# Reading a minibinder's interface with an Eco57I methylase domain

The target comes from an Escherichia coli protein containing an Eco57I restriction-modification methylase domain. The site combines a helical surface, bearing Phe98, Tyr104 and Phe111, with an exposed strand edge around Ile151 to Val155.

Target sequence: MNLKKYVDYFDCVITNPPWENIKPDSRELDFFEPSMKSMYIDSLREFDDYLSRVLPYSQPKRKFAGWGTNLSRVGAELSLEICNKNGLVAIVMPASFFADEQSYILREKFFNSGRIDCINYYPAEAKLFGGADVSSCSFIFNKGESLNDNIQLSVYDEKT

The binder has 63 residues. It lays its first helix across the site and pairs its first strand with the target's.

Starting binder: MTFEQYNKRLRRAILLLDAGASREVRRVILEPNGLKIYLKDQPPDEYYIINFSGDDDDDFDDD

Modelled complex:
């Protein structure tokens, strides 16, 4: 897919990207014939290399054993890039997106590219997104003028 | 608010909630001076303040 074709293209992007890291799955490796193992790993490496080139803000500072691209960051950066100027992104991310070191440059990219509104925090106990054992956030991003003051984070409460 | 202020406050809020405060917190407001914390089962105008002015961050590992 040629990402340049879709830069600043959509008025609204609504997404819940996968939260997995790109890396070989040990169960799949044990299942494959040796030649299939090599092809499997090569395909993952090519995909990782492509994403690193076209979505550089999704990349960690360091990769461990050659891996480190997380699809949640990939989806977030992609959503930001394909969103039109003055467009809107509604996205669900692991809550660690707002706290971890690996997402720092992507957080800065969002902050400088527009306004982040309506952050909702969902505790892991709520199990609202894919049965995840981790906390999550949803937020609305308005691409355009960056004005991020008095930002509100609301905690999900089933009682109300 | 600068990105560095935003980032520090948002990180602190997430870590607080992950540590267990999510059971008691209704809302967090990120401000230049720190965090304004509103609790569940309290009047909607009642809040607590965590100040960041002049303090090192209470990050878990290096402060």
């Amino acid at each position: 897919m040629n990402l340049k074709k879709y830069v600043d293209y959509f008025d609204c992007v609504i997404t819940n990207p996968p939260w997995e890291n790109i890396k070989p799955d040990s169960r799949e490796l044990d299942f494959f014939e040796p030649s299939m193992k090599s092809m499997y790993i090569d395909s993952l490496r090519e995909f990782d290399d492509y994403l690193s080139r076209v979505l550089p803000y999704s990349q960690p500072k360091r990769k461990f054993a050659g891996w480190g691209t997380n699809l949640s960051r990939v989806g977030a950066e992609l959503s930001l890039e394909i969103c039109n100027k003055n467009g809107l992104v509604a996205i669900v991310m692991p809550a660690s997106f707002f706290a971890d070191e690996q997402s720092y440059i992507l957080r800065e990219k969002f902050f400088n590219s527009g306004r982040i509104d309506c952050i909702n925090y969902y505790p892991a106990e709520a199990k609202l997104f894919g049965g995840a054992d981790v906390s999550s956030c949803s937020f609305i991003f308005n691409k355009g003028e960056s004005l991020n003051d008095n930002i509100q984070l609301s905690v999900y409460d089933e009682k109300t | 608010m600068t990105f560095e202020q935003y980032n520090k406050r948002l990180r602190r809020a997430i870590l607080l909630l992950d540590a267990g405060a999510s059971r008691e917190v209704r809302r967090v407001i990120l401000e230049p001076n720190g965090l304004k914390i509103y609790l569940k089962d309290q009047p909607p105008d009642e809040y607590y303040i965590i100040n960041f002015s002049g303090d090192d961050d209470d990050d878990f590992d290096d402060d």

Every structure and change in binding described here is computed, not measured. Each round makes one or more swaps in the template, the best design so far, and a variant replaces the template only if it is predicted to bind better.

## Round 1

Binder Asp62, in the tail, has no steady target contact. Is Asp62 to Asn predicted to enhance affinity, reduce it or leave it alone?

It is predicted to be neutral. Asn62 finds no lasting partner either, so the lost charge probably matters little.

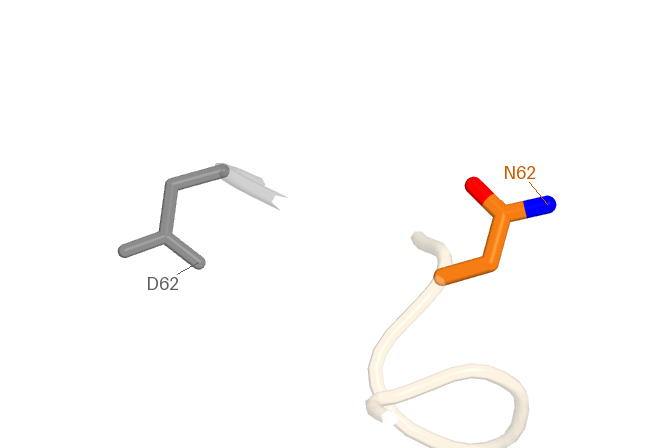
Asp62 to Asn, with the old binder overlaid on the new pose and the old side chain gray, the new orange and no target residue (blue in close-ups) near enough to draw. These views use one predicted model apiece and draw its polar contacts as dashes; the text follows the consensus of the predictions, so the two can differ.

## Round 2

Binder Ile14, in the helix, rests on target Ala95, Phe98 and Ala99. How would Ile14 to Pro change the interaction?

It would weaken it greatly in the prediction, which yields no reliable pose. Proline lacks the backbone NH a helix needs, so it probably distorts the helix while also removing a hydrophobic contact.

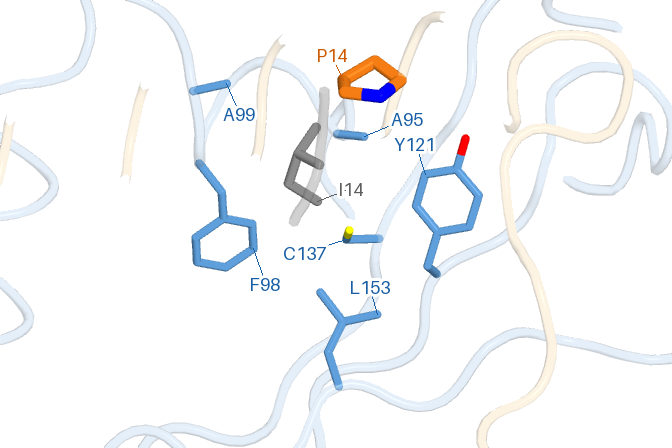
Ile14 to Pro, overlaid on the template's pose near target Ala95, Phe98 and Ala99.

## Round 3

Binder Leu10 sits against target Phe98 and Ile119, Leu15 grazes Ala99, and Leu30 packs against Ile151 while pairing with its backbone. Would a variant with Leu10 to Glu, Leu15 to Asn and Leu30 to Asn be preferred?

No, the template is predicted to bind far better. The binder adopts a different pose, with Glu10 and Asn15 disengaged and Asn30 over by target Tyr104, Arg107 and Phe111. Polar groups likely suit the original hydrophobic site poorly, though no single swap can be blamed.

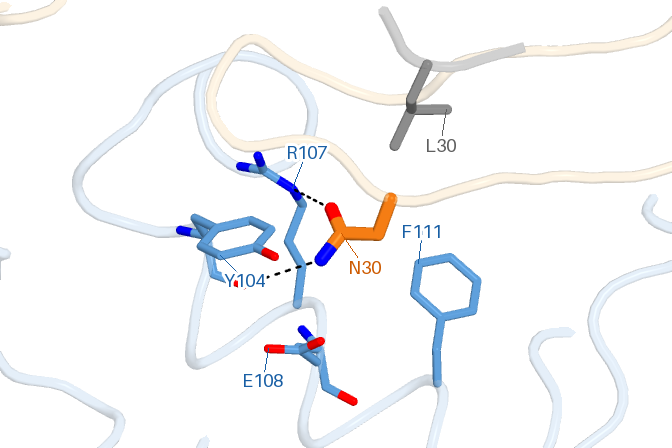
Leu30 to Asn, with the old binder overlaid on the new pose near target Tyr104, Arg107 and Phe111.

## Round 4

Binder Tyr6, in the helix, lies against target Phe111 and Ile151. How would you categorise Tyr6 to Lys?

It enhances predicted affinity, and the variant becomes the template. Lys6 keeps both contacts and adds a salt bridge to target Asp149. Lysine probably fits because its carbon chain covers the hydrophobic pair while its charged tip reaches the acid.

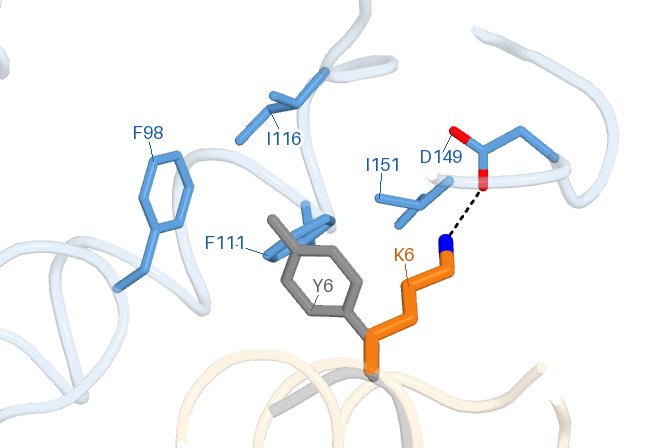
Tyr6 to Lys beside target Phe111, Asp149 and Ile151.

## Round 5

Binder Leu10 now touches target Phe98 and Phe111, while the loop residues Ser22 and Lys40 touch Tyr121 and Asp157, respectively. How would Leu10 to Asn, Ser22 to Glu and Lys40 to Arg change the interaction?

They are predicted to weaken it sharply, leaving no dependable pose. Burying an amide against aromatic rings is a plausible cost, but the other swaps may contribute.

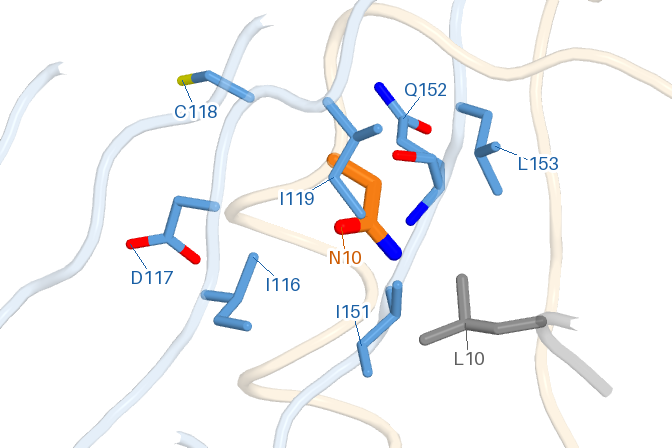
Leu10 to Asn, overlaid on the template's pose near target Ile119, Ile151 and Leu153.

## Round 6

Binder Met1 has no steady contact here, Asn7 touches target Tyr104 and hydrogen-bonds to Arg107, and Arg27 leans on Gln152. Would Met1 to Arg, Asn7 to Asp and Arg27 to Phe be preferred?

No, the prediction strongly favors the template, and the variant cannot be placed with confidence. Aspartate might seem a good partner for the target's arginine, and the contacts do not explain the loss.

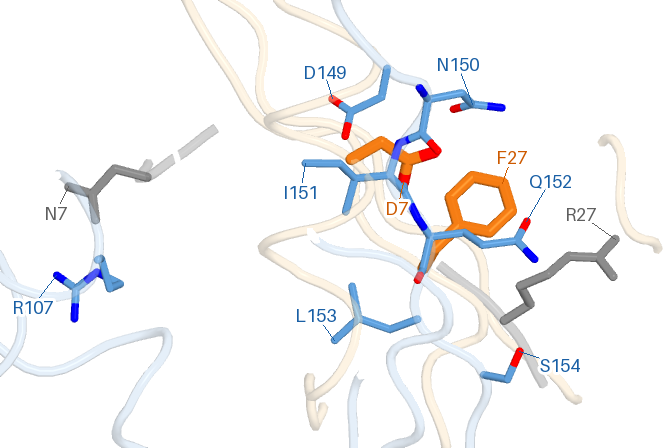
Asn7 to Asp and Arg27 to Phe, overlaid on the template's pose near target Arg107 and Gln152.

## Round 7

Binder Arg11 touches target Ala99, Ile29 brushes Ile151 and Gln152, and Leu30 holds Ile151. Are Arg11 to Ser, Ile29 to Phe and Leu30 to Asp enhancing, reducing or neutral together?

They greatly reduce predicted affinity. Ser11 still reaches target Ala99, Phe29 meets Gln152, and Asp30 keeps the backbone pairing. That leaves a carboxylate against target Ile151, a likely penalty, although this round does not isolate it.

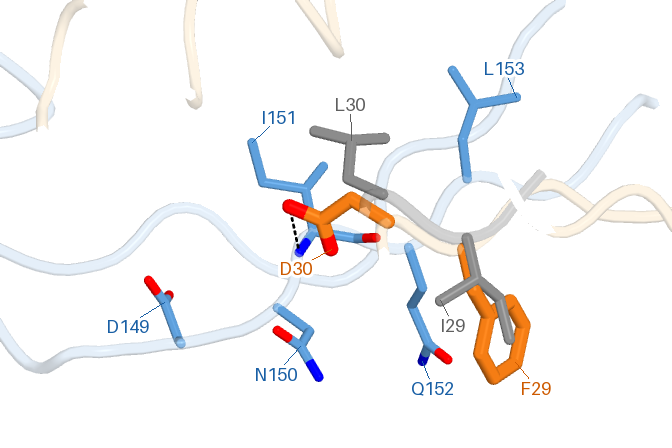
Leu30 to Asp and Ile29 to Phe beside target Asn150, Ile151 and Gln152.

## Round 8

Binder Leu10 contacts target Phe98 and Phe111, with Ile29 and Leu30 alongside Ile151. What would Leu10 to Phe, Ile29 to Lys and Leu30 to Ser do to the interaction?

They would weaken it severely, by prediction, and no clear pose emerges. Phenylalanine may crowd the interface, serine may leave a hydrophobic surface uncovered, or both.

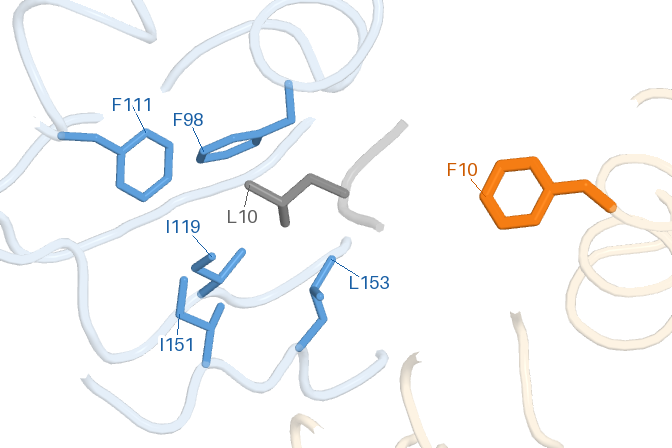
Leu10 to Phe, overlaid on the template's pose near target Phe98, Phe111 and Ile119.

## Round 9

Binder Phe3 spans target Tyr104, Arg107, Glu108 and Phe111; Val28 pairs with the Leu153 backbone; and Lys40 touches Asp157. Would Phe3 to Leu, Val28 to Ile and Lys40 to Gln be preferred?

No; neither design is predicted to bind better. Leu3 retains only target Glu108 and Phe111, Ile28 keeps the pairing, and Gln40 lets go. These conservative swaps may each be tolerated, or their effects may cancel.

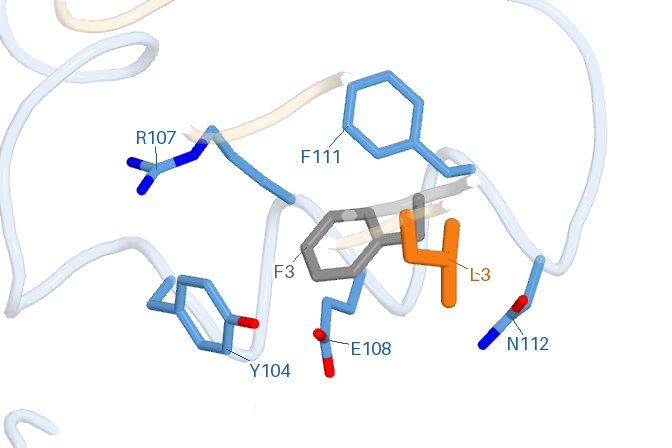
Phe3 to Leu beside target Tyr104, Arg107, Glu108 and Phe111.

## Round 10

Binder Arg27, on the strand, leans on target Gln152. In which category does Arg27 to Val fall?

It is neutral for predicted affinity. Val27 keeps the contact, suggesting that arginine's charge and length are unnecessary.

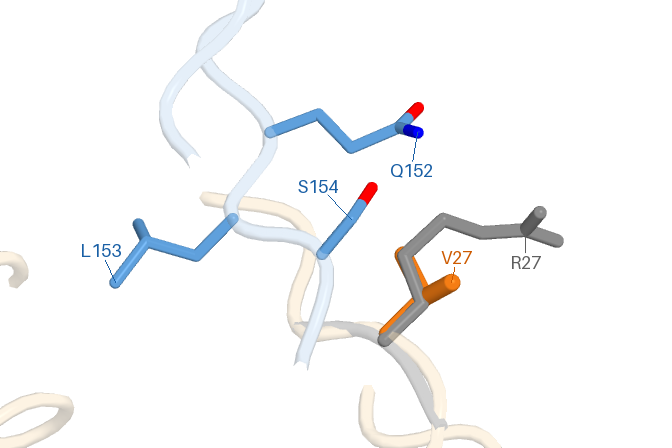
Arg27 to Val beside target Gln152, Leu153 and Ser154.

## Round 11

The template still has Arg27 against target Gln152. How would Arg27 to Ile change the interaction?

It likely would not change it, according to the prediction. Ile27 touches the same glutamine, and being larger than valine brings no apparent benefit.

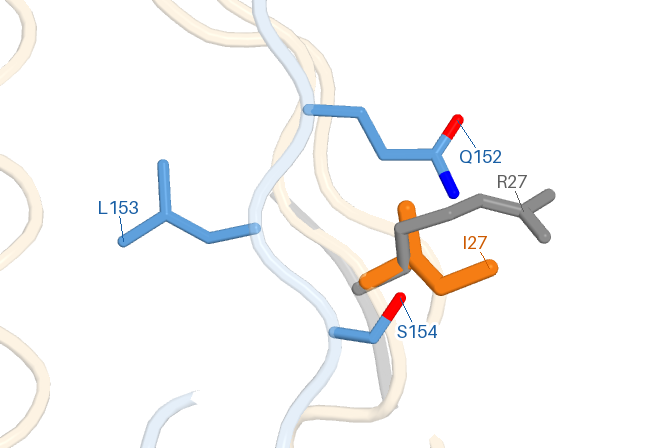
Arg27 to Ile beside target Gln152, Leu153 and Ser154.

## Round 12

In this template, binder Asp62 makes a backbone hydrogen bond to target Lys61. Would Asp62 to Ser be preferred?

No; the two are predicted to bind about equally. Ser62 has no steady contact, so that bond probably contributes little.

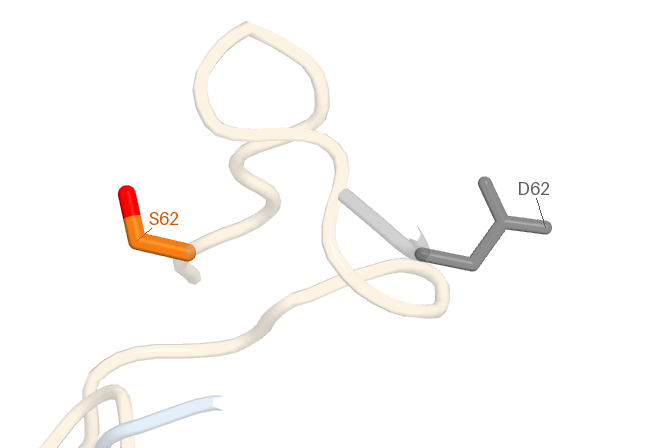
Asp62 to Ser, with the old binder overlaid on the new pose and no target residue near enough to draw.

## Round 13

Binder Ile29 only skims target Ile151 and Gln152. Does Ile29 to Ser enhance, reduce or preserve affinity?

It preserves predicted affinity. Ser29 hydrogen-bonds to target Gln152, but at a probably exposed position this may merely replace a bond to water.

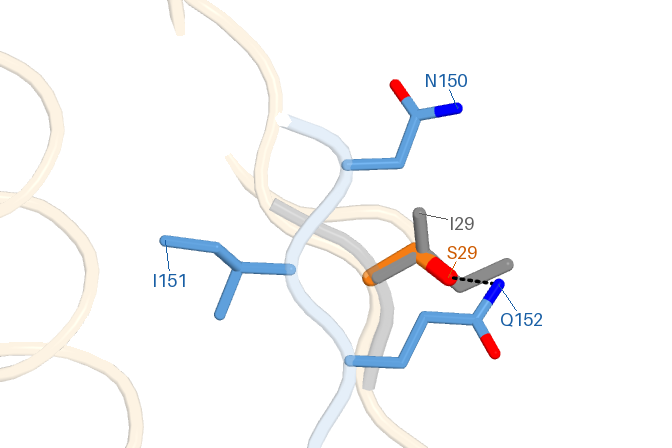
Ile29 to Ser beside target Asn150, Ile151 and Gln152.

## Round 14

Binder Arg11 touches target Ala99, while Val28 and Leu30 pair with Leu153 and Ile151. How would Arg11 to Trp, Val28 to Thr and Leu30 to Val alter the interaction?

They would weaken it greatly in the model, which finds no convincing pose. Threonine adds polarity, valine shortens a hydrophobic contact and tryptophan adds bulk; any could be responsible.

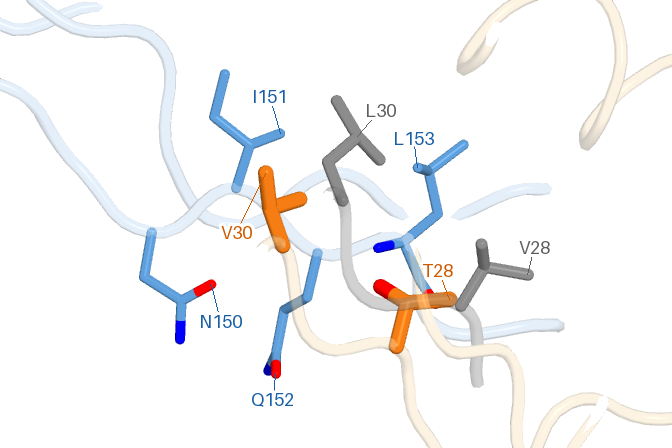
Leu30 to Val and Val28 to Thr, overlaid on the template's pose near target Ile151 and Leu153.

## Round 15

Binder Leu30 meets target Ile151 through both backbone and side chain. Would Leu30 to Gln be preferred?

No, the template is expected to bind far better. The pose shifts, and Gln30 leaves target Ile151 to bond with the Leu153 backbone and touch Ser154. This lone swap suggests that leucine's hydrophobic packing keeps the strands in register.

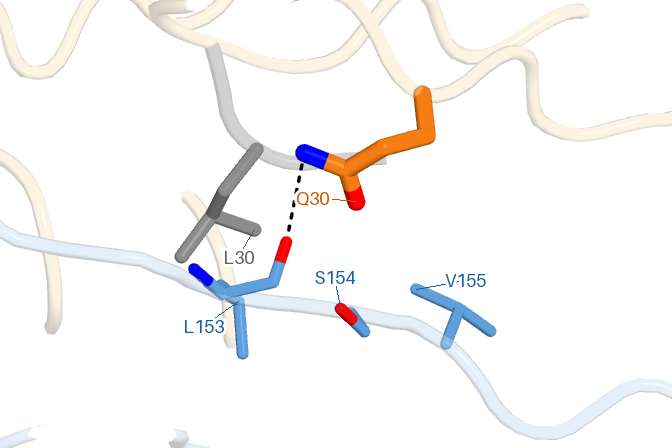
Leu30 to Gln, with the old binder overlaid on the new pose near target Leu153, Ser154 and Val155.

## Round 16

Binder Lys6 touches target Phe111 and Ile151 and forms a salt bridge with Asp149, Asp18 hydrogen-bonds to Tyr121 and Ser135, and Val25 touches Val155. How would you categorise Lys6 to Tyr, Asp18 to Glu and Val25 to Ile?

Together they reduce predicted affinity. Glu18 keeps both bonds, but Tyr6 loses the salt bridge and Ile25 scarcely reaches target Val155. Undoing the round 4 swap plausibly accounts for some of the drop.

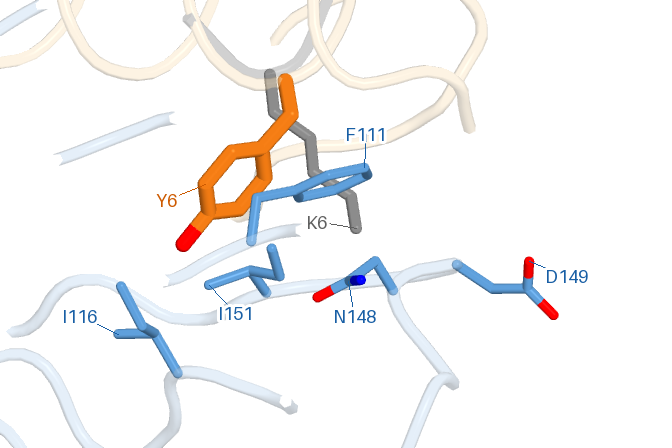
Lys6 to Tyr beside target Phe111, Asp149 and Ile151.

## Round 17

Binder Glu4 hydrogen-bonds to target Tyr104, Val28 pairs with the Leu153 backbone, and Asp62 bonds to target Lys61. How would Glu4 to Lys, Val28 to Ile and Asp62 to Asn change the interaction?

They are predicted to strengthen it, and this variant becomes the template. Ile28 adds side-chain packing on target Leu153, Lys4 has no steady partner, and Asn62 makes only glancing contacts. Binder Met1 settles against target Asn148 to Asn150, while the Lys6 salt bridge disappears.

Tighter strand packing may help, but the credit is unresolved: Ile28 also appeared in neutral round 9, Asn62 was neutral alone, and Lys4 was not tested separately.

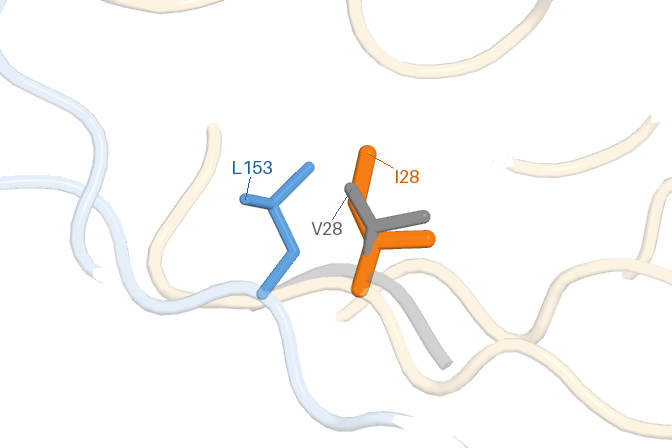
Val28 to Ile beside target Leu153.

## Round 18

Binder Ile28 both pairs with and packs against target Leu153. Would Ile28 to Thr be preferred?

No, the template is predicted to bind much better. Thr28 keeps the backbone bond but loses the packing, and binder Met1 gives up several contacts. Valine served here earlier and has nearly threonine's shape, so the hydroxyl is the likely problem.

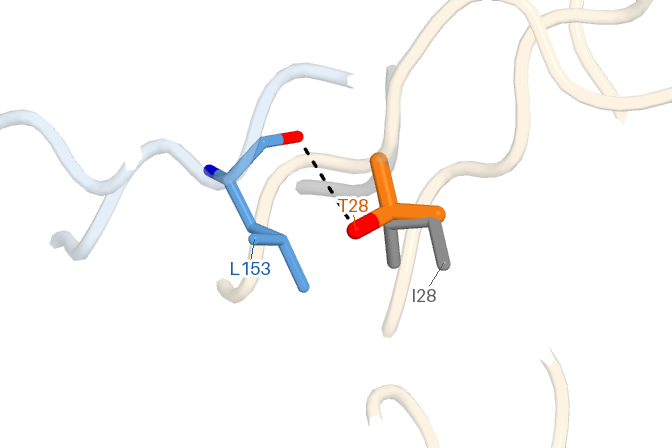
Ile28 to Thr beside target Leu153.

## Round 19

Binder Phe3 covers target Tyr104, Arg107, Glu108 and Phe111; Asn7 touches Tyr104 and bonds to Arg107; and Ile29 contacts Asn150 and Gln152. Are Phe3 to Gln, Asn7 to Ser and Ile29 to Leu enhancing, reducing or neutral?

They strongly reduce predicted affinity. Gln3 keeps only target Phe111, Ser7 retains the Arg107 bond but leaves Tyr104, and Leu29 keeps Gln152. Since position 29 tolerated serine, the helix swaps are the likelier cause.

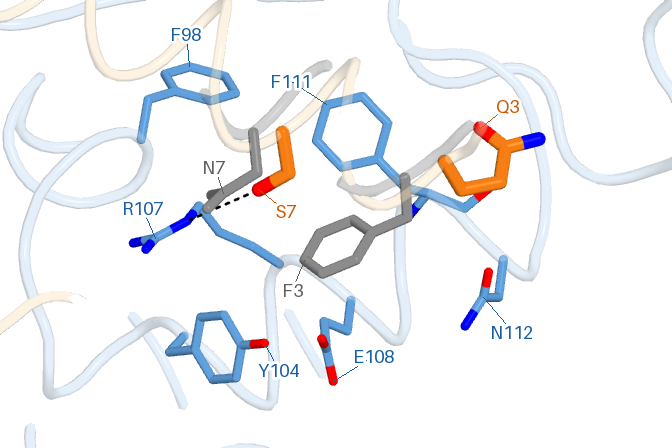
Phe3 to Gln and Asn7 to Ser beside target Tyr104, Arg107 and Phe111.

## What the target wants

The best design comes from round 17 and carries Glu4 to Lys, Tyr6 to Lys, Val28 to Ile and Asp62 to Asn. It is predicted to bind far better than the start, with a confidently modelled interface.

Final binder: MTFKQKNKRLRRAILLLDAGASREVRRIILEPNGLKIYLKDQPPDEYYIINFSGDDDDDFDND

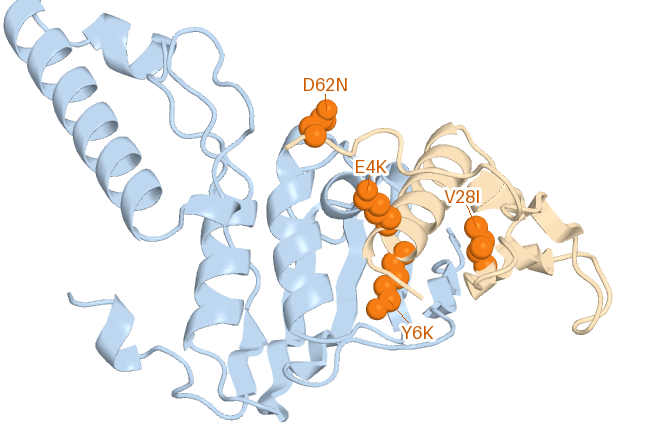
The final complex, with the target pale blue, the binder pale orange and the side chains that differ from the start as orange spheres.

The predictions favor an unbroken binder helix with a hydrophobic face: Phe3, or perhaps leucine, by target Phe111, Leu10 against Phe98 and Phe111, and Ile14 over Ala95 and Ala99. The evidence for positions 3 and 10 comes only from combined swaps. Lysine beats tyrosine at position 6, where it finally covers target Phe111 and Ile151 and hydrogen-bonds to Ser146 and Asn148. Binder Asn7 and Asp18 supply hydrogen bonds to target Arg107 and to Tyr121 and Ser135, though neither was tested alone.

On the binder's strand, the predictions favor backbone pairing at positions 26, 28 and 30, supported by isoleucine or valine at 28 by target Leu153 and leucine at 30 against Ile151. Positions 27, 29 and 62 tolerate the single swaps tried. They argue against proline at 14, against polar side chains at 28 and 30, and, less directly, against polar ones at 3 and 10.